Biochemist: The target is a ketosteroid isomerase-like protein from Micrococcales: MSADLTATTLRYYAMVDAGDVDGVIDWFAPEATYWRPGYPPMVGREALREFYGGERVIEYGAHTVEDLLVDGDRVAVRGRFEGELKDGSTARLGFADFLRYDGDGRVVERRSYFDTPAV

The starting nanobody, numbered sequentially, is: QVQLQESGGGLVQAGGSLRLSCAASGNISSFDFIGWYRQAPGKEREFVAGIVPKITAYADSVKGRFTISRDNAKNTVYLQMNSLKPEDTAVYYCAAINPFLTPRYWGQGTQVTVSS

Folding the sequences together gives this model.
């Protein structure tokens, strides 16, 4: 692919940590689907904006990328997250993301997994 | 328009260290990603390390040995390479990428040669 998927993927985590909702939404393709534990599939930018703009339970935090693998239009990420939830409690967990990109470097499919059930 | 210039390459014995610099000029504030790539003779160019604000990533072959960092005041990105091995021998390139665009700006490269 012409897009640098490593750069694009790191940019996503930086934007979400910075609270840049507009940038995060623009990272997804218009009809992207995001499967996140604890939520029904979020389809399209409208659903994603509702999630990132209000429904996401994380108030502040930082991602650490531990592994990032690129194969064609797919990227797999493993990492850790540390932060504070909107209810004031602390979150510390491992995560994995499996991403598929379109030809414009936007995510069309995202699946997240956590190492802690029920988060 | 952005111009990138690598420096710091050279010849070093296995186990040694080098620090590469990527100095950026022009409208660098529009680029949030800087990465290091390398190409050994007869091989494809491969990713080494990348940095965006507060997040870094590394190729498996260099984890624990290389550290990427960024000095925004100097518009410079560094690659500290420790515990160098002969297989690290390559021309090292830095690249900068504008958000939401695919064009990548490349430096000219700097040769790193690790002798046994």
């Amino acid at each position: 692919m012409s897009a640098d998927l490593t750069a694009t993927t790191l940019r996503y985590y930086a934007m979400v940590d910075a609270g840049d909702v507009d940038g995060v939404i623009d990272w997804f393709a218009p009809e992207a689907t995001y499967w996140r534990p604890g939520y029904p599939p979020m389809v399209g930018r409208e659903a994603l904006r509702e999630f990132y703009g209000g429904e996401r339970v994380i108030e502040y935090g930082a991602h650490t990328v531990e592994d990032l693998l690129v194969d064609g239009d797919r990227v797999a990420v493993r990492g850790r997250f540390e932060g504070e939830l909107k209810d004031g409690s602390t979150a510390r967990l491992g995560f994995a993301d499996f991403l598929r990109y379109d030809g414009d470097g936007r995510v069309v499919e995202r699946r997240s997994y956590f190492d802690t059930p029920a988060v | 328009q952005v111009q990138l210039q690598e420096s710091g390459g050279g010849l070093v014995q296995a186990g040694g260290s080098l620090r590469l610099s990527c100095a950026a000029s022009g409208n660098i504030s529009s680029f949030d990603f800087i990465g290091w790539y390398r190409q050994a003779p007869g091989k494809e160019r491969e990713f080494v390390a990348g940095i965006v604000p507060k997040i870094t990533a590394y190729a498996d072959s260099v984890k624990g040995r290389f550290t990427i960092s960024r000095d925004n005041a100097k518009n410079t990105v560094y690659l500290q390479m420790n515990s160098l091995k002969p297989e690290d021998t390559a021309v090292y390139y830095c690249a900068a990428i504008n958000p939401f665009l695919t064009p990548r700006y490349w430096g000219q490269g700097t040769q790193v040669t690790v002798s046994s």

Structural biologist: Every structure and outcome here is computed, and none comes from an assay.

Biochemist: Binder V52 in CDR2 packs against target L10 and A14; F31 and F100 have no steady contacts. How would F31->K, V52->A and F100->Y fare together?

Structural biologist: Likely far worse than the start, with no reliable pose. Alanine may leave a hydrophobic gap, but the substitutions cannot be separated.

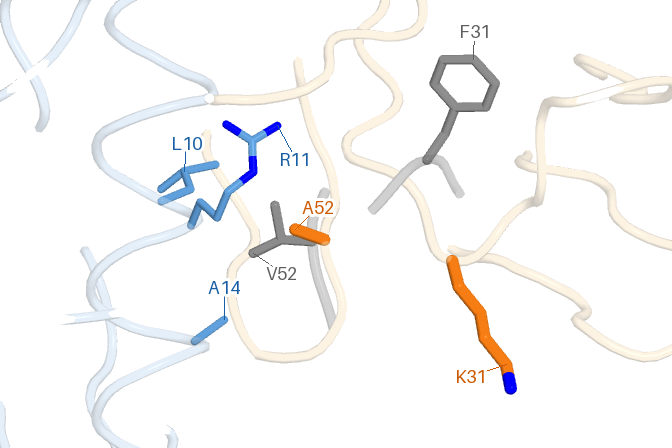
V52->A and F31->K near target L10, R11 and A14, with old side chains gray, new ones orange and target residues blue. The close-ups each come from a single predicted structure, whose polar contacts are dashed; a bond that most other predictions lack is treated as absent in the text.

Biochemist: In CDR1, D32 salt-bridges target R11 and F33 contacts target A7 and L10, while CDR2's A57 also meets L10. True or false: D32->I, F33->Q and A57->P change binding very little.

Structural biologist: False; predicted binding deteriorates sharply, and placement becomes uncertain. Losing both a charge pair and aromatic packing could explain it.

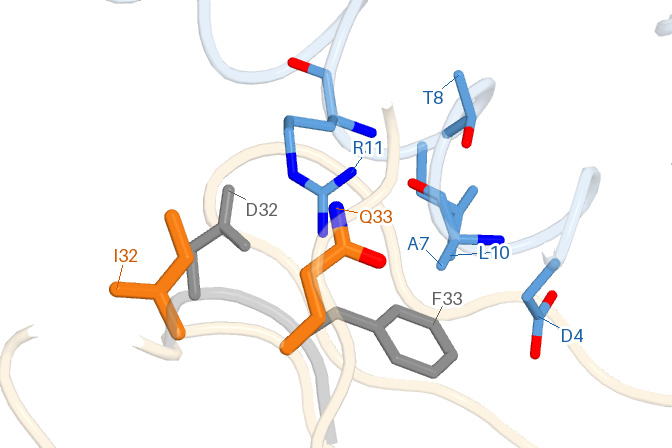
F33->Q and D32->I near target A7, L10 and R11.

Biochemist: G50 grazes target L10, and CDR3's T102 and R104 touch target A3 and D4 respectively, the latter through a salt bridge. Is G50->A with T102->S and R104->V a gain, a loss or neutral?

Structural biologist: A large predicted loss, without a dependable pose. Valine cannot form that bridge, which may contribute.

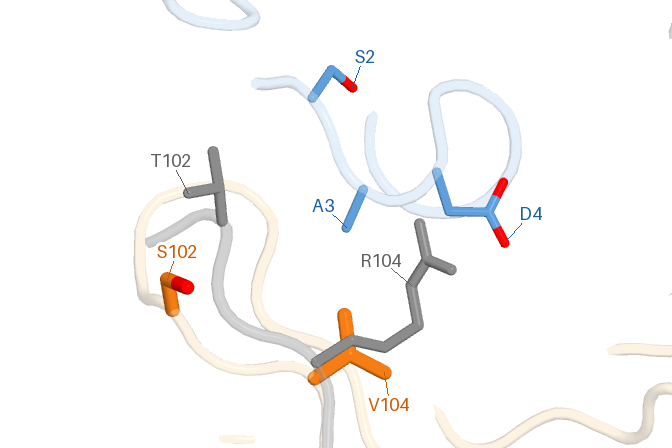
R104->V and T102->S near target A3 and D4.

Biochemist: A57 rests against target L10. What does A57->L do to the complex?

Structural biologist: It strengthens the modelled complex, and this variant becomes the incumbent. Leucine keeps L10 and reaches target L68. The added hydrophobic packing apparently outweighs a lost salt bridge between binder K63 and target D67.

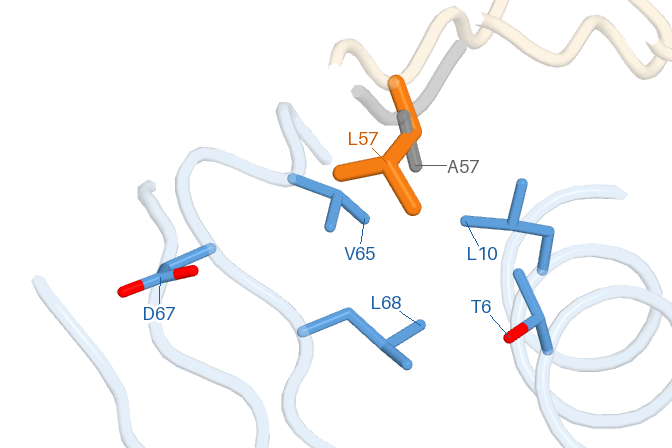
A57->L near target T6, L10 and L68.

Biochemist: D32 pairs with target R11. Does D32->Y favour or disfavour binding?

Structural biologist: It strongly disfavours predicted binding, leaving no trustworthy pose. Both replacements tried here remove the negative charge, so the arginine probably needs an acidic partner.

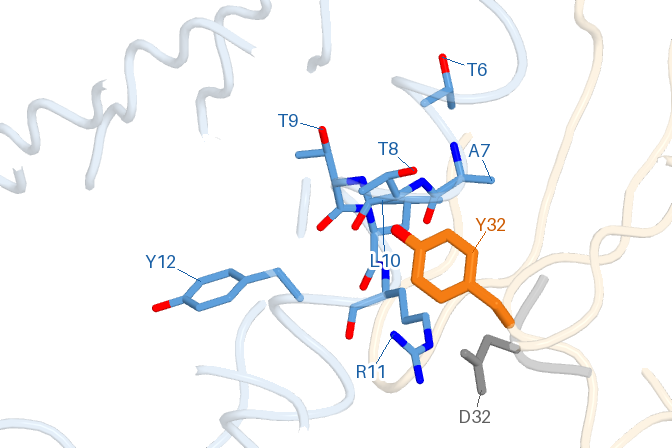
D32->Y near target A7, L10 and R11.

Biochemist: V52 sits on target L10 and A14, and R104 bridges to target D4. Is V52->A with R104->E likely to hurt?

Structural biologist: Yes, likely a great deal; no convincing pose emerges. Glutamate could repel D4 and alanine offers less packing, though neither is isolated.

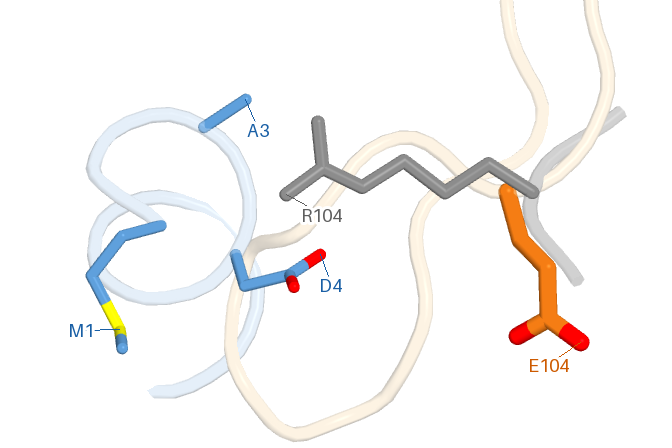
R104->E near target A3 and D4.

Biochemist: F31 in CDR1, and N98 and T102 in CDR3, lack steady contacts in the incumbent. How would F31->K, N98->L and T102->R fare?

Structural biologist: Likely far better, and all three carry forward. K31's backbone hydrogen-bonds to target R11, while L98 and R102 hold no steady contact. Binder I97 gains target A3 and binder F100 gains target D26, though binder P99 loses target T8. The loops may have settled differently, but no single substitution can take the credit.

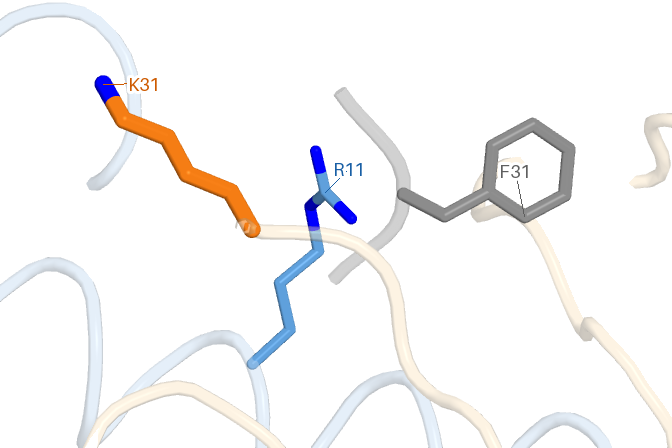
F31->K beside target R11.

Biochemist: T56 in CDR2 brushes target V65, and L101 in CDR3 lies against target D104. True or false: T56->I with L101->H changes binding very little.

Structural biologist: False; computed binding falls steeply. Both keep their partners, while binder P53 loses target A14. That hardly explains so large a drop.

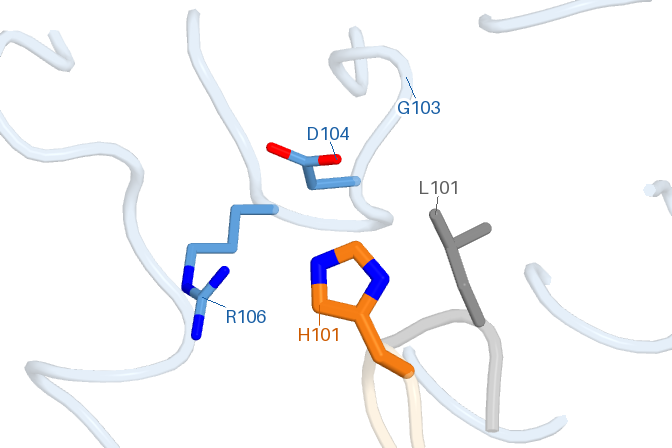
L101->H near target G103, D104 and R106.

Biochemist: In CDR3, P99 touches target R11, and F100 packs against target D26, W27 and R106. How would you label P99->I with F100->Y?

Structural biologist: A large predicted loss. Isoleucine retains R11, but tyrosine keeps only D26. Without proline's rigidity, the loop may hold the neighbouring ring less well.

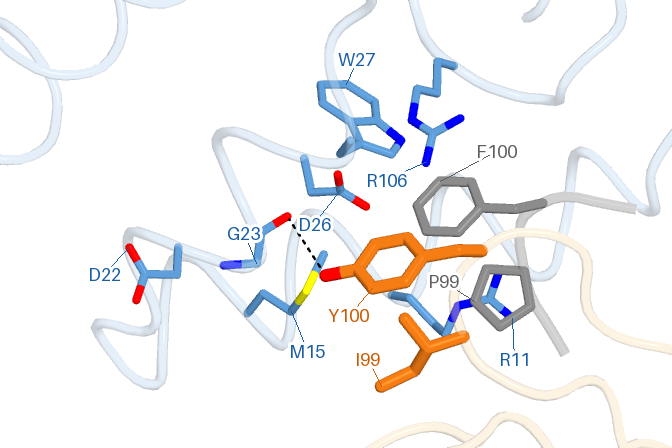
F100->Y and P99->I near target R11, D26, W27 and R106.

Biochemist: T56 only skims target V65. What does T56->I do alone?

Structural biologist: It greatly weakens the modelled complex. Isoleucine still only skims V65, and binder P53 again loses target A14. This substitution could account for the earlier drop alongside L101->H, although the contacts leave the cause unclear.

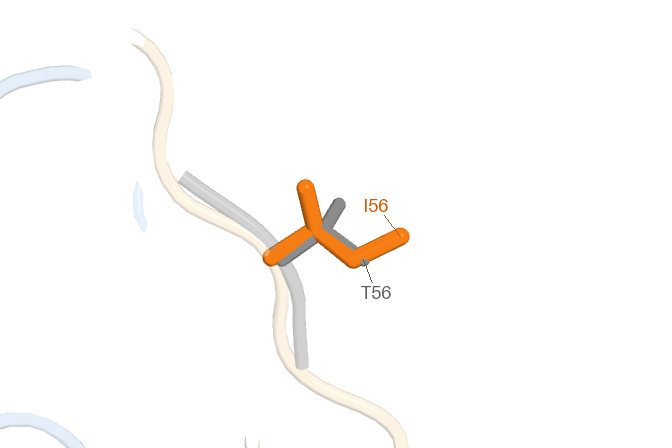
T56->I, with no target residue close enough to draw.

Biochemist: I34 has no steady contact, I97 covers target A3, D4 and A7, and F100 meets target D26, W27 and R106. Do I34->M, I97->V and F100->Y favour binding?

Structural biologist: They are predicted to make little difference, so the incumbent stays. M34 finds no steady partner and valine drops A3. Tyrosine loses W27 but hydrogen-bonds to D26, so small changes may cancel.

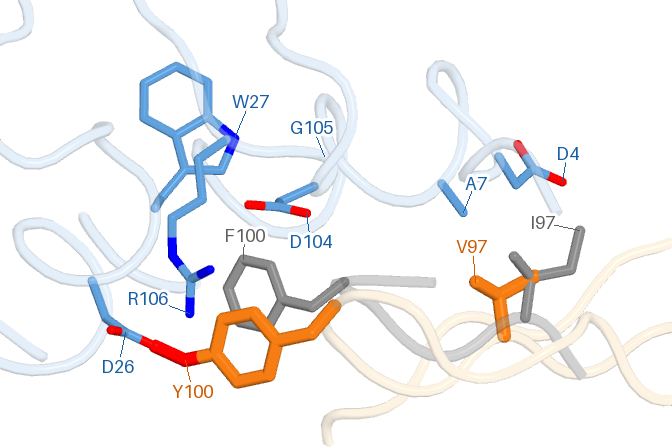
F100->Y and I97->V near target D4, A7, D26 and R106.

Biochemist: P99 leans on target R11. Is P99->V likely to hurt?

Structural biologist: Yes, likely badly. Valine keeps R11, and binder R102 gains a hydrogen bond to the backbone of target D104. However, binder F100 loses target W27 and R106, and binder R104 stops packing against target D4. As with isoleucine here, this suggests that proline shapes the loop for its neighbours.

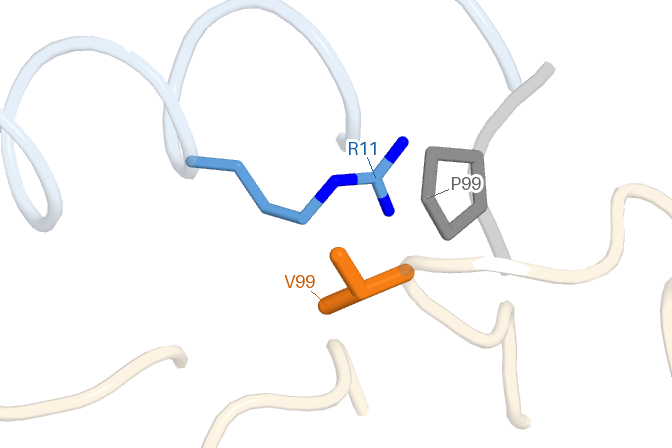
P99->V beside target R11.

Biochemist: F100 nestles against target D26, W27 and R106. How would F100->Y fare alone?

Structural biologist: Likely worse than the incumbent. Tyrosine keeps those partners, adds target G105 and hydrogen-bonds to the backbone of D26 and W27, while binder K31 gains a salt bridge to target D20. The richer contacts do not explain the decline. Burying a hydroxyl may carry a cost, though it was tolerated alongside I34->M and I97->V.

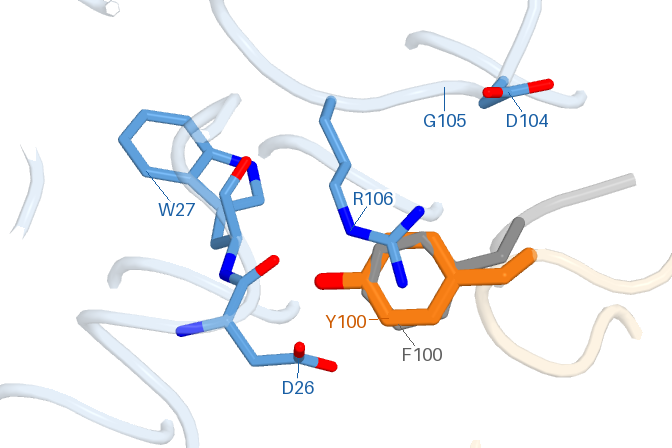
F100->Y near target D26, W27, G105 and R106.

Biochemist: V52 contacts target L10 and A14. True or false: V52->P changes binding very little.

Structural biologist: False; predicted binding deteriorates severely, with no reliable placement. Both variants containing alanine here did likewise, so valine's branched shape may suit this stretch of helix.

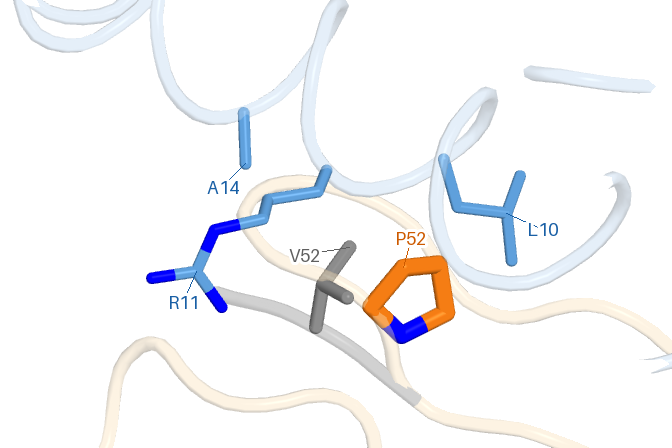
V52->P near target L10, R11 and A14.

Biochemist: L57 touches target L10 and L68; F100, target D26, W27 and R106; and L101, target D104. Is L57->F with F100->Y and L101->I a gain, a loss or neutral?

Structural biologist: A large computed loss, and the pose is uncertain. Phenylalanine might crowd the space leucine fills, but the other substitutions could contribute too.

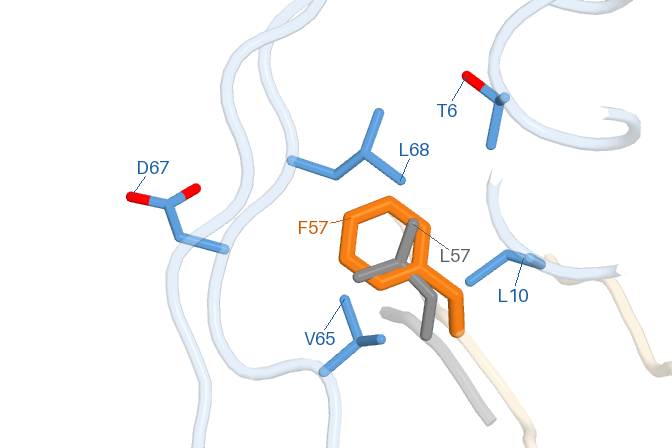
L57->F near target T6, L10 and L68.

Biochemist: I97 lies over target A3, D4 and A7. What does I97->V do alone?

Structural biologist: Nothing notable in the prediction, so the incumbent remains. Valine keeps D4 and A7 but loses A3. Packing also disappears between binder F100 and target W27, and between binder R104 and target D4. Isoleucine's extra carbon seems dispensable.

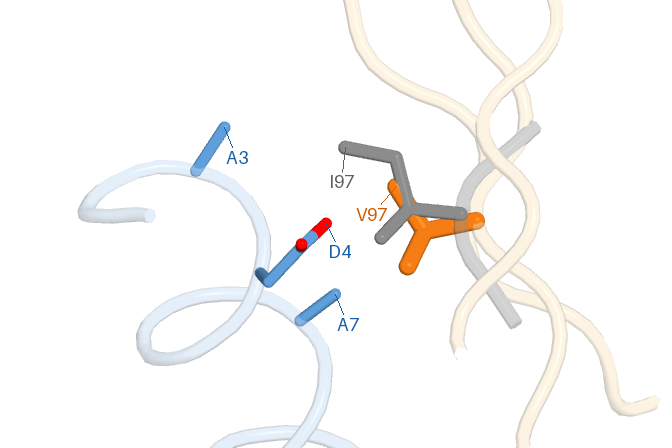
I97->V near target A3, D4 and A7.

Biochemist: P53 in CDR2 rests on target A14, and I97 on target A3, D4 and A7. Does P53->G with I97->V favour or disfavour binding?

Structural biologist: It favours predicted binding, and both enter the incumbent. Glycine scarcely reaches A14 and valine drops A3, but binder V52 gains target R11, and binder I55 gains target L10 and H63. Binder Y37 loses target A3, and binder D60 no longer sits near the like-charged target D67. Since I97->V alone was neutral, glycine plausibly lets CDR2 settle closer, though it was never tried by itself.

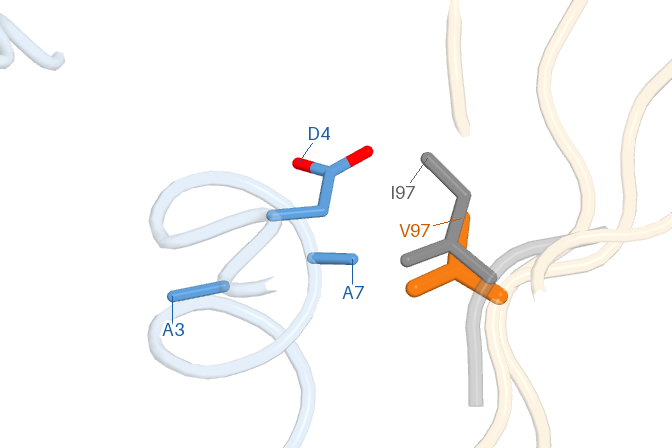
I97->V beside target A3, D4 and A7.

Biochemist: G53 just grazes target A14, and P99 touches target R11. Is G53->R with P99->I likely to hurt?

Structural biologist: Yes, likely severely, and no credible pose results. Arginine may crowd the helix, but every variant lacking P99 has suffered, so its share is unknown.

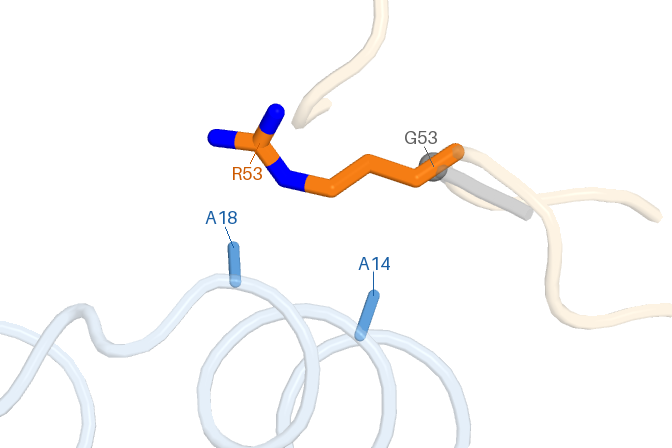
G53->R near target A14 and A18.

Biochemist: F33 spans target A7 and L10. How would F33->L fare?

Structural biologist: Likely far worse. Leucine keeps A7 but loses L10, binder R104 packs less against target D4, and binder D60 again nears target D67. New bonds from binder K31 to target D20, and from binder V97's backbone to target R11, evidently do not compensate. The aromatic ring's reach probably matters.

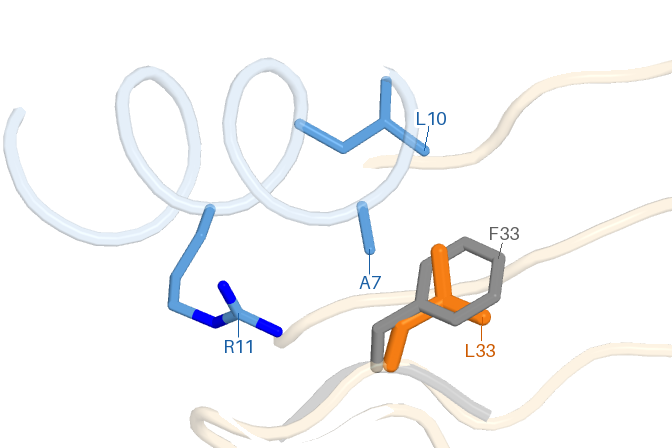
F33->L near target A7, L10 and R11.

Biochemist: Which design comes out best overall?

Structural biologist: The one carrying F31->K, P53->G, A57->L, I97->V, N98->L and T102->R. It is predicted to bind far better than the start, with a confidently modelled interface: QVQLQESGGGLVQAGGSLRLSCAASGNISSKDFIGWYRQAPGKEREFVAGIVGKITLYADSVKGRFTISRDNAKNTVYLQMNSLKPEDTAVYYCAAVLPFLRPRYWGQGTQVTVSS

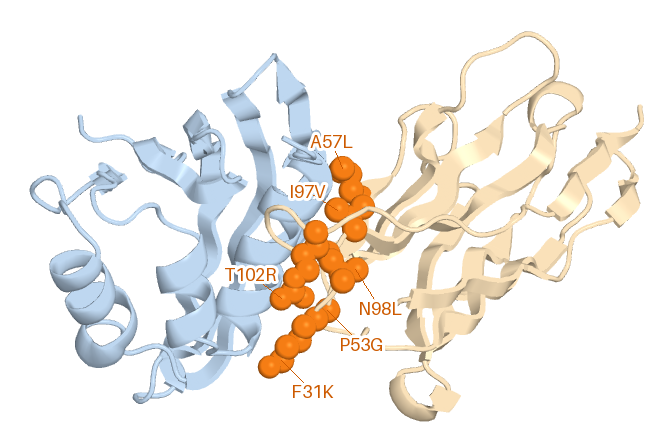
The final complex, with the target pale blue, the binder pale orange and side chains differing from the start as orange spheres.

Biochemist: What does this target want from a binder?

Structural biologist: The predictions favour hydrophobic cover for the target helix bearing A7, L10, Y13 and A14. The binder supplies it through aromatic F33, branched V52 and I55, and L57, which also reaches target L68. Around that patch, they favour acidic D32 opposite target R11 and basic R104 opposite target D4.

In CDR3, they favour rigid P99, phenylalanine at 100 against target D26 and R106, and either valine or isoleucine at 97. K31, L98 and R102 are supported as a group, and flexible G53 alongside V97.

They argue against removing either charge pair, shrinking F33, replacing V52 or P99, or putting isoleucine at 56. Tyrosine at 100 never improves a variant's predicted binding, even when it adds hydrogen bonds.